# Reading an antibody interface against a carbohydrate-binding protein

The surface covered by this antibody is mostly loop, edged by a short stretch of helix and a few strand residues. It offers exposed aromatic rings, small glycine and alanine residues that leave shallow ground between them, and several asparagines. The target is a carbohydrate-binding protein from a Bacillota bacterium, and the sequence shown may be only one of its domains. Nothing here was measured in a laboratory: the structures and the binding outcomes alike are computed.

Target: MDSVTPPKESIFKGDGVLVTPTPITAGEEVQVWYAGSLAKSGARQVFLHYGVGPGAWQQVRDIPMTQSSPSVWTCTIRAASGGRLEMCFHDGAGNWDNNFGKNWSYTIHTGLRQ

Starting antibody, VH then VL: VH: QVQLQESGPGLVKPSETLSLTCTVSGGSVSNTNNIWGWIRQPPGKGLEWIGSILSSGFALYNPSLKSRVTISVDTSKNQFSLKMNSMTAADTAVYYCARSNPDPRQPLSPKQGAKWDYWGQGTLVTVSS VL: QSALTQPPSVSGAPGQRVAISCTGSSANIGAGYAVHWYQQLPRTAPKLLIYGNNKRPSGVPDRFSGSQSGTSASLVITGLQPEDEADYFCQSFDRSLYAWVFGTGTKVTVL

Predicted starting complex, target first:
Amino acid sequence: MDSVTPPKESIFKGDGVLVTPTPITAGEEVQVWYAGSLAKSGARQVFLHYGVGPGAWQQVRDIPMTQSSPSVWTCTIRAASGGRLEMCFHDGAGNWDNNFGKNWSYTIHTGLRQ
Amino acid sequence: QVQLQESGPGLVKPSETLSLTCTVSGGSVSNTNNIWGWIRQPPGKGLEWIGSILSSGFALYNPSLKSRVTISVDTSKNQFSLKMNSMTAADTAVYYCARSNPDPRQPLSPKQGAKWDYWGQGTLVTVSS
Amino acid sequence: QSALTQPPSVSGAPGQRVAISCTGSSANIGAGYAVHWYQQLPRTAPKLLIYGNNKRPSGVPDRFSGSQSGTSASLVITGLQPEDEADYFCQSFDRSLYAWVFGTGTKVTVL
């Protein structure tokens, strides 16, 4: 699978997370980019921890990300059939970035077709 | 109520391999929030983190020990284990298994790190001929 | 040569205040890694006492408090009780070692 070009660091000015494309369409692949505090602290591995919300997360998965540059991590996931994509990150050593409890949350659009 | 119980030999000869198992009850080693750890304490001395493992099998080791240590998880038995090669008298210690569990619904500092909130009772391993 | 250094012992009379320092470096506490504290009663496993520098788990009395400043942390016990006689360990992450490190340990004696 070919890697995509990393976003420029200016895109990460807020909380260091970018999800593309948005809006998220159910069943389609999305790219997650992470340049938050774990990356800035020199984590040697970053994991995406994600599930389906709202509320208690369903179908929780924990997958390793790929380092695309010294300060940027990325992975590709497939969006669920609906609900919300809920995410946070960790380094496998117990250091978590959950956006101070807010996490990262995106609506998954069903996108009715045909 | 998570409970952790170490099992394995209490006596190991020099140069042999230590093999310990931690059996988890009241919870699951498959939980993706948890980190499972091994920590040891030589008699009368301080605590030393040996290593840890995620349910996925991703392990992290103390660099001072990593050449001789393997940690693994067996989800079918709800267990995780420690193997440590080339034991010496300096390895005589109480060995603890432990769990770290963040609460993902609470605000976490990005550098909060593993806090070991459940511990087994410990098992003394003596290295002697 | 421990990454986190604590005094070997401190003592106090019942009702008194004792403080336990945990001295680290720019590679651990000074890099912003949280400090956790453990109490170990004789012949028992350690128990989490303070996490995230200053938070108490459920069941830990409010006479136990923690703080962090610069490259160091402190555990304070007020209203010292006989049952507080134990060993106390700090813990943090060291990014140079890339390891979780425990402090050297402090024995608290209640006089």

Residues are numbered sequentially along each chain, not by an antibody scheme. In the starting model, VH did most of the work. Its CDR-H1 and CDR-H2 lay over the target's Phe47, Asp62 and Ala93, while the long CDR-H3 ran along target residues Trp96 to Gly101. VL added Tyr33, Tyr98 and Trp100 around the target's Arg44, Ala93 and Asn95. Each design below was compared with the incumbent, the best design up to that point.

## VH F58I and L60M

This design changed two CDR-H2 residues, F58I and L60M, and its predicted binding was unchanged, so the incumbent stayed. Phe58 had packed on the target's Gln45, Phe47 and Gly92; Ile58 kept Phe47 and picked up Pro64. Met60 stayed against Ala93, as Leu60 had. Both replacements were still nonpolar, which may be why this greasy patch accepted them.

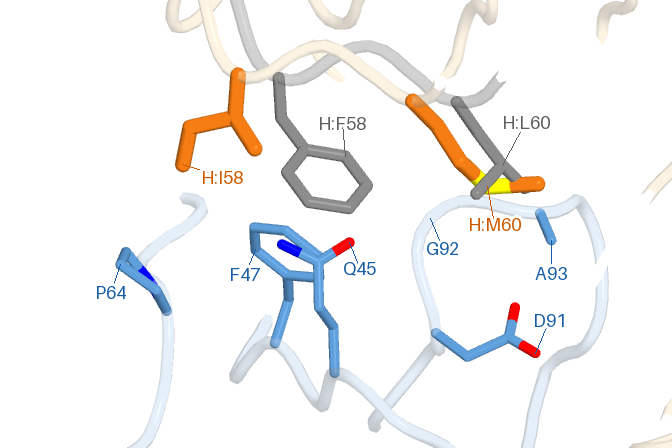
VH F58I and L60M near target residues Gln45, Phe47, Pro64 and Ala93, with the old side chains gray, the new ones orange and the target's residues blue. Here and below, any dashes link polar atoms that lie close in one sampled model; the discussion ignores those that don't recur across predictions.

## VH L60T and VL Y98F

L60T in CDR-H2 was paired with Y98F in CDR-L3. Predicted binding was weaker, and neither swap was kept. Thr60 held its place on the target's Ala93 and even gained a hydrogen bond to the backbone of Gly92. Phe98 still packed on Arg44, but the hydrogen bond from Tyr98 to that residue's backbone was gone. Phenylalanine has no hydroxyl, so the lost bond is a plausible part of the cost, though the pairing leaves the blame shared.

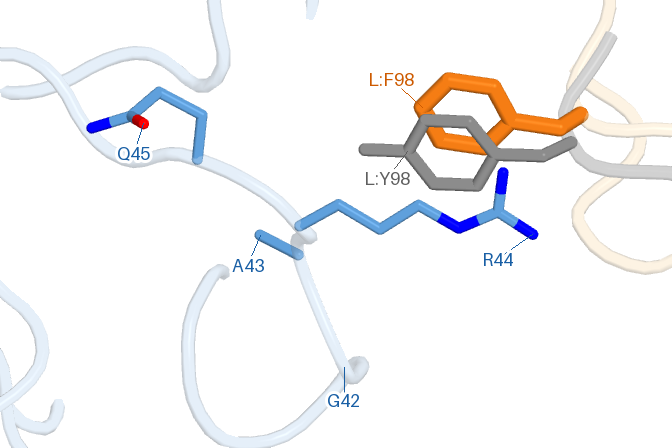
VL Y98F beside target residues Gly42, Ala43, Arg44 and Gln45.

## VH P107G and P110T

Two CDR-H3 prolines were replaced, P107G and P110T. The pair was predicted to be tolerated, with no gain, and the incumbent stood. Pro107 had packed on the target's Gly101, and Gly107 made only marginal contact. Thr110 gave up Ser37 and Phe100 for Trp96 and Asp97, adding a backbone-to-backbone hydrogen bond with Trp96. Leu108 lost its packing on Trp96 and Asn98, so gains and losses may have roughly cancelled.

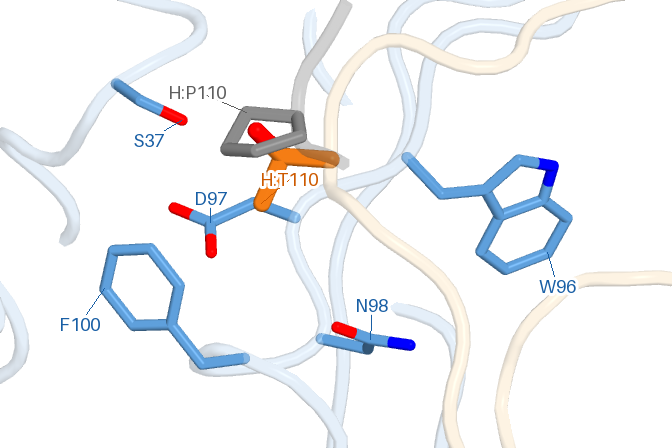
VH P110T near target residues Ser37, Trp96, Asp97 and Phe100.

## VH I35L and P107R

I35L in CDR-H1 and P107R in CDR-H3 came together. Predicted binding was improved, and both swaps were carried into a new incumbent. Leu35 packed on the target's Ala93 just as Ile35 had. Position 107 changed more: Pro107 had rested on Gly101, whereas Arg107 packed on Phe100. Arginine's longer side chain may make better use of that aromatic neighbor, but the two swaps were never separated.

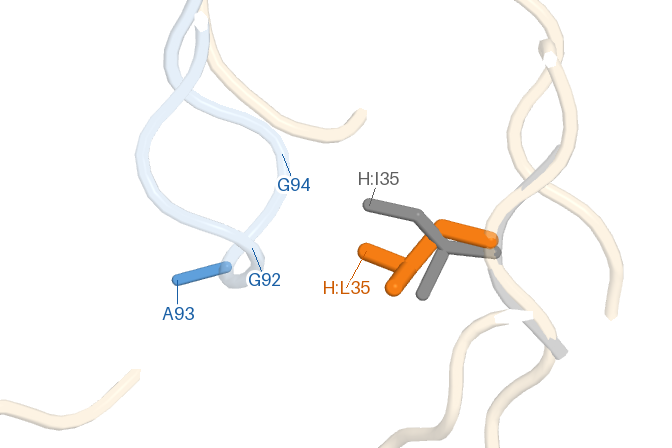
VH I35L against target residues Gly92, Ala93 and Gly94.

## VH F58Q, L108F and S109Y

This design joined F58Q in CDR-H2 to L108F and S109Y in CDR-H3. It was expected to reduce affinity, and the incumbent was retained. Gln58 kept the target's Phe47 but lost Gln45 and Gly92. Phe108 still packed on Trp96 and Asn98, and Tyr109 gained Phe100, where Ser109 had made only slight contact with Trp96. Added aromatic contact did not rescue the design; a polar side chain facing Phe47 is one possible reason.

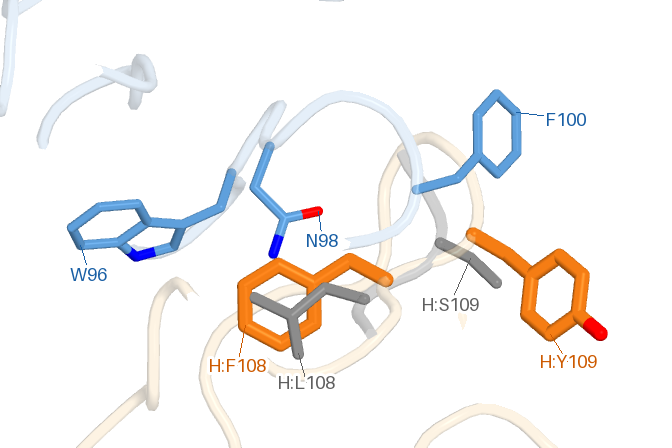
VH L108F and S109Y near target residues Trp96, Asn98 and Phe100.

## VL Y33T and Y98D

Both swaps were in VL: Y33T in CDR-L1 and Y98D in CDR-L3. The combination was predicted to be severely damaging and was dropped. Tyr33 had packed on the target's Asn95, which Thr33 hardly reached. Asp98 still lay against Arg44 but lost the hydrogen bond to its backbone. An acidic residue beside a basic one might look attractive, yet it did not make up for two missing tyrosines in the model.

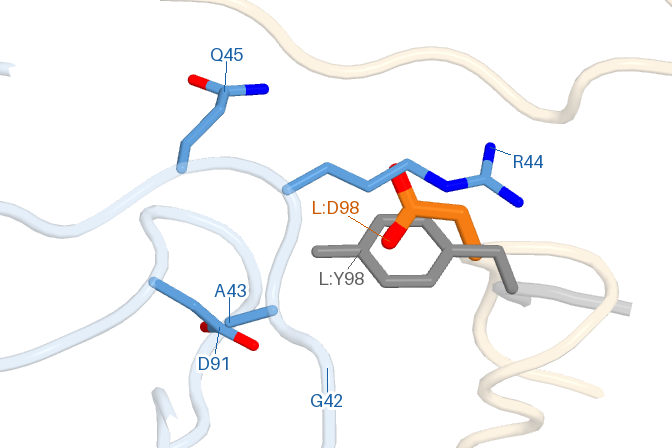
VL Y98D beside target residues Ala43, Arg44, Gln45 and Asp91.

## VH F58M and L60T

F58M and L60T both fell in CDR-H2. Predicted binding was far weaker, leaving the incumbent in place. Met58 held on to the target's Phe47 but not Gln45 or Gly92. Thr60 again packed on Ala93 and hydrogen-bonded to the backbone of Gly92, and Thr32 lost its packing on Asp62. These contacts don't explain the size of the drop, since Ile58 had also let go of Gln45 and Gly92 without a predicted penalty.

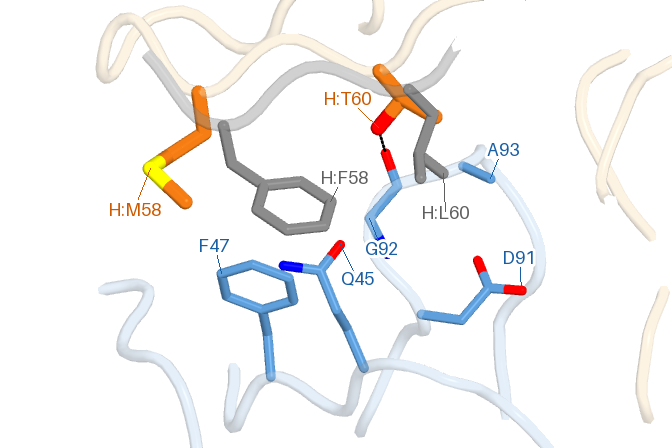
VH F58M and L60T near target residues Gln45, Phe47, Gly92 and Ala93.

## VH K111L, VH A114Y and VL W100I

K111L and A114Y in CDR-H3 were combined with W100I in CDR-L3. The set was predicted to be damaging, and none of it was kept. Leu111 packed on the target's Leu38 and Ser41 but gave up the lysine's hydrogen bond to Ser41. Tyr114 added packing on Ala93 and Gly94. On the VL side, Trp100 had hydrogen-bonded to the backbone of Ala93 and packed on Ala93, Gly94 and Asn95; the smaller Ile100 kept only a trace of this, which may have outweighed the gains.

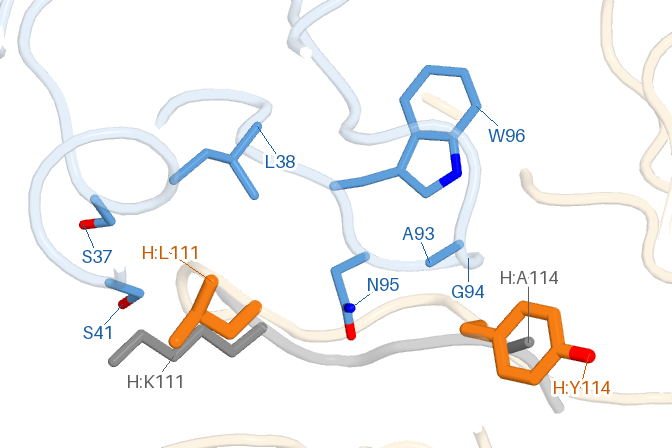
VH K111L and A114Y near target residues Leu38, Ser41, Ala93 and Gly94.

## VH L60V, S109T and P110L

L60V in CDR-H2 joined S109T and P110L in CDR-H3. Predicted binding was unchanged, and the incumbent carried on. Val60 packed on the target's Ala93 as Leu60 had, consistent with a site that accepts different nonpolar side chains. Thr109, like Ser109, made only marginal contact. Leu110 touched Phe100 more lightly than Pro110 had.

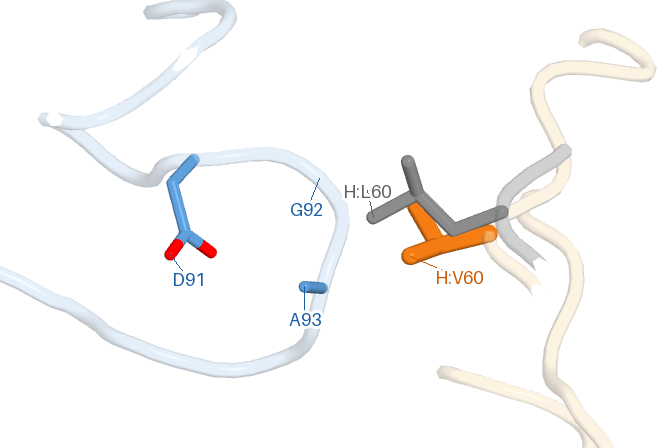
VH L60V near target residues Asp91, Gly92 and Ala93.

## VH P104I and P110S

Two more CDR-H3 prolines were exchanged, P104I and P110S. The result was stronger predicted binding, and both swaps entered the new incumbent. Ile104 kept Pro104's packing on the target's Trp96 and its backbone hydrogen bond to Asn98, though not the one to Asn103. Ser110 exchanged Phe100 for Ser37 and Leu38, with a hydrogen bond to Ser37 and a backbone-to-backbone one with Trp96. A small polar residue plausibly suits the serine there, but Ile104 may deserve some of the credit.

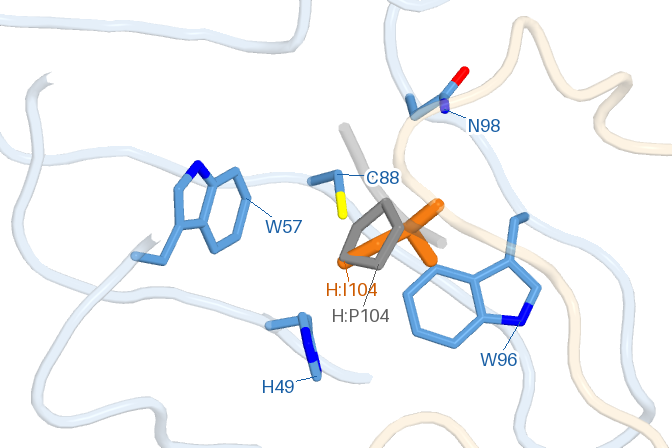
VH P104I near target residues His49, Trp57, Trp96 and Asn98.

## VH N33V, L54I and R105G

One swap fell in each VH loop: N33V in CDR-H1, L54I in CDR-H2 and R105G in CDR-H3. Together they were expected to enhance affinity, and all three were carried forward. Asn33 had hydrogen-bonded to the target's His49; Val33 packed on Trp96 instead. Ile54 kept Phe47 and exchanged His90 for Gly92. Position 105 had no lasting target contact before or after. Nonpolar valine beside the tryptophan may have helped, but no design isolated it.

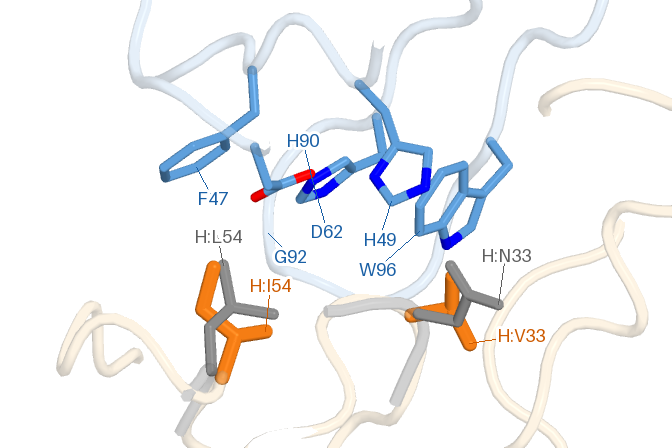
VH N33V and L54I near target residues Phe47, His49, Gly92 and Trp96.

## VH T32A, L108V and S110N

T32A in CDR-H1 accompanied L108V and S110N in CDR-H3. Predicted binding was reduced, so the incumbent remained. Ala32 still packed on the target's Asp62. Asn110 kept the hydrogen bond to Ser37 and the packing on Asp97 but lost Leu38. The clearest loss was at 108, where Leu108's packing on Asn98 and backbone hydrogen bond to it shrank to slight contact. The shorter valine may fill this spot less well.

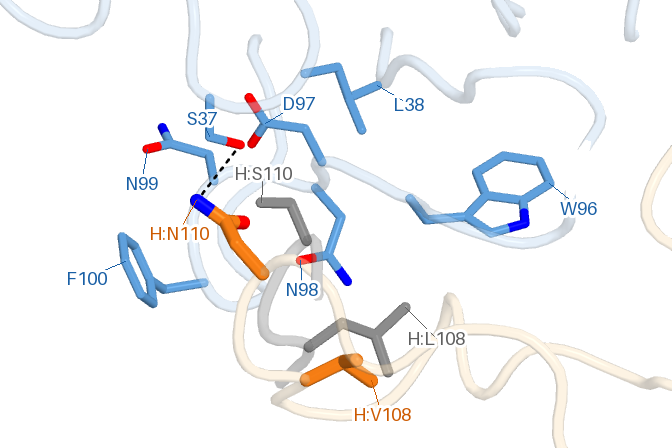
VH L108V and S110N near target residues Ser37, Leu38, Asp97 and Asn98.

## VH T32I, F58L and Q112E

This design placed T32I in CDR-H1, F58L in CDR-H2 and Q112E in CDR-H3. The trio was predicted to be badly damaging and went no further. Ile32 left the target's Asp62 for His49 and Val60. Leu58 kept Phe47 but lost Gln45 and Gly92. Gln112 had made little contact, and Glu112 made none that lasted. Ser110 also lost its hydrogen bond to Ser37 and its packing on Leu38 and Asp97, a wider disturbance that the model can't pin on one swap.

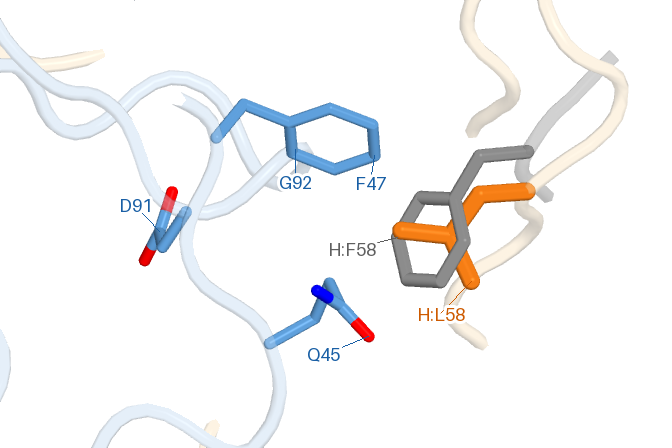
VH F58L near target residues Gln45, Phe47 and Gly92.

## VH F58Y, VH R107Q and VL W100L

F58Y in CDR-H2, R107Q in CDR-H3 and W100L in CDR-L3 were tried together. Predicted binding held level, and the incumbent was not replaced. Tyr58 packed on the target's Gln45, Phe47 and Gly92 exactly as Phe58 had, plausibly because it keeps the aromatic ring. Gln107 stayed on Phe100. Leu100 lost the tryptophan's hydrogen bond to the backbone of Ala93, with no overall penalty predicted.

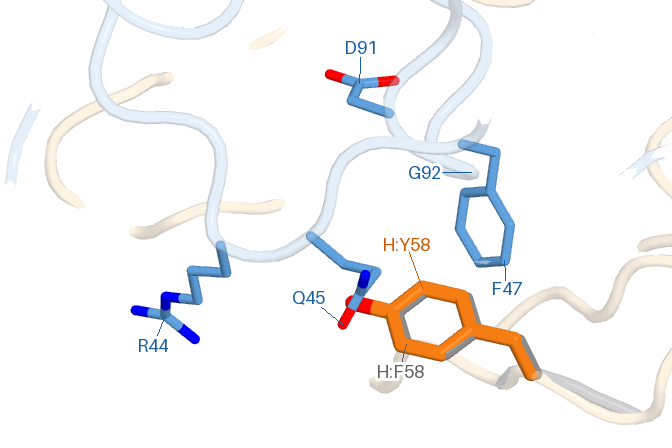
VH F58Y near target residues Gln45, Phe47 and Gly92.

## VH I54R, VH L108A and VL F93P

I54R in CDR-H2, L108A in CDR-H3 and F93P in CDR-L3 made up this design. Its predicted binding was much weaker, and the incumbent stayed. Ile54 had packed on the target's Phe47 and Gly92, and Leu108 on Asn98, with a backbone hydrogen bond there too; Phe93 had only brushed Asn95. The model could not place the altered antibody reliably, so its new contacts can't be read. Charge at 54 and lost bulk at 108 are both reasonable suspects.

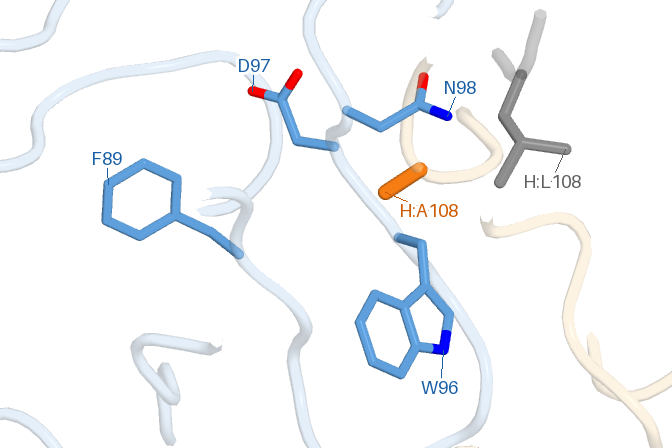
VH L108A near target residues Trp96, Asp97 and Asn98, with the variant laid onto the earlier design's pose.

## VH I54V and S109R

I54V in CDR-H2 was joined by S109R in CDR-H3. The pair was expected to reduce affinity and was set aside. Val54 kept the target's Gly92 but lost Phe47, which fits its smaller size. Arg109 made only faint contact with Trp96, so its length brought no clear new hold.

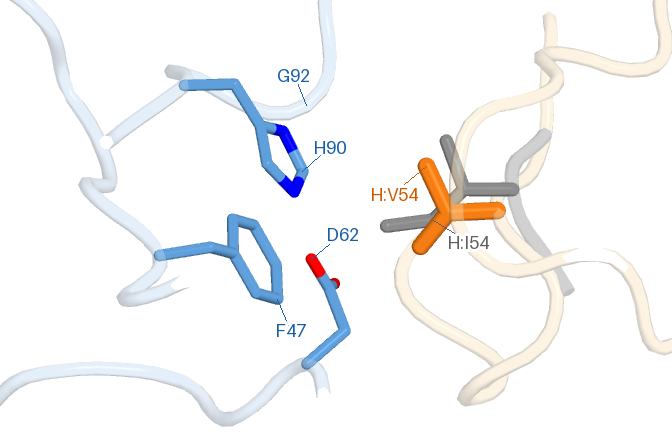
VH I54V near target residues Phe47, His90 and Gly92.

## VH P102V and I104P

Both swaps were in CDR-H3: P102V, and I104P, which restored the starting residue at 104. Predicted binding was weaker, and the incumbent was kept. Val102 still packed on the target's Trp96. Pro104 lost both the packing on Trp96 and the backbone hydrogen bond to Asn98. Ser110 let go of Ser37 and Leu38, while VL Tyr98 exchanged its bond to the Arg44 backbone for one to Asp91. The loss of Ile104's contacts is a likely contributor.

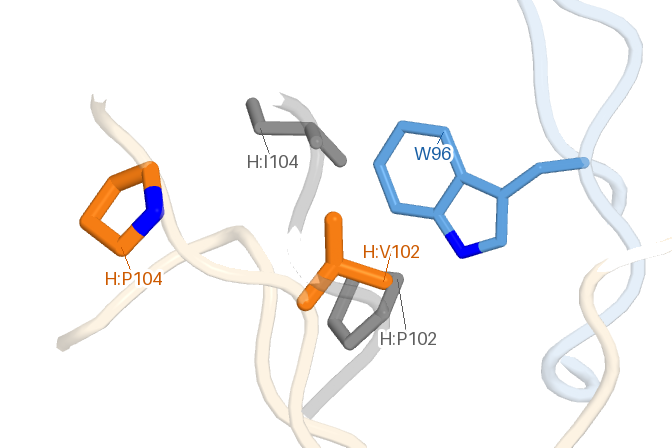
VH P102V and I104P at target residue Trp96, with the old binder laid onto the new pose.

## The final design

The incumbent formed by N33V, L54I and R105G was therefore the best overall. It carried seven swaps, all in VH: N33V, I35L, L54I, P104I, R105G, P107R and P110S. Its predicted binding was far stronger than that of the starting antibody.

Final antibody, VH then VL: VH: QVQLQESGPGLVKPSETLSLTCTVSGGSVSNTVNLWGWIRQPPGKGLEWIGSIISSGFALYNPSLKSRVTISVDTSKNQFSLKMNSMTAADTAVYYCARSNPDIGQRLSSKQGAKWDYWGQGTLVTVSS VL: QSALTQPPSVSGAPGQRVAISCTGSSANIGAGYAVHWYQQLPRTAPKLLIYGNNKRPSGVPDRFSGSQSGTSASLVITGLQPEDEADYFCQSFDRSLYAWVFGTGTKVTVL

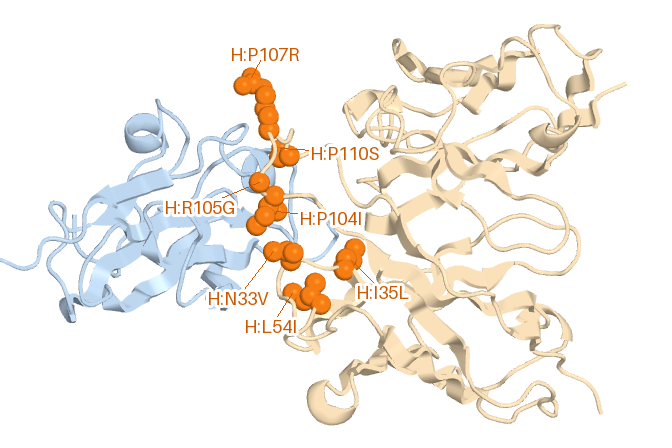
The whole final complex, with the target pale blue, the binder pale orange and the side chains that differ from the start as orange spheres.

## What this target wants from a binder

The predictions favor a nonpolar VH surface over the target's Phe47, Gly92, Ala93 and Trp96. At VH 58, an aromatic residue looks safest: tyrosine matched phenylalanine's contacts and held level. Isoleucine was also tolerated, but glutamine, methionine and leucine appeared only in weaker designs. VH 60 accepted leucine, methionine or valine against Ala93, while both designs with threonine fell. At VH 54, isoleucine is favored over valine and especially arginine, though each came with other swaps.

In CDR-H3, the predictions favor isoleucine at 104 on Trp96, leucine at 108 by Asn98 and serine at 110 by Ser37. Every replacement of Leu108 sat in a weaker design, always in company. Position 107 was more forgiving; arginine arrived with a gain, but glutamine did as well in its place.

On VL, Tyr98 is worth keeping for both its ring and its hydrogen bond to the Arg44 backbone. Trp100 is less certain, since leucine was tolerated there and isoleucine appeared in a weaker set. Above all, the predictions warn against placing charge or cutting bulk where the antibody meets this nonpolar ground, and against assuming that one new hydrogen bond will repay the loss.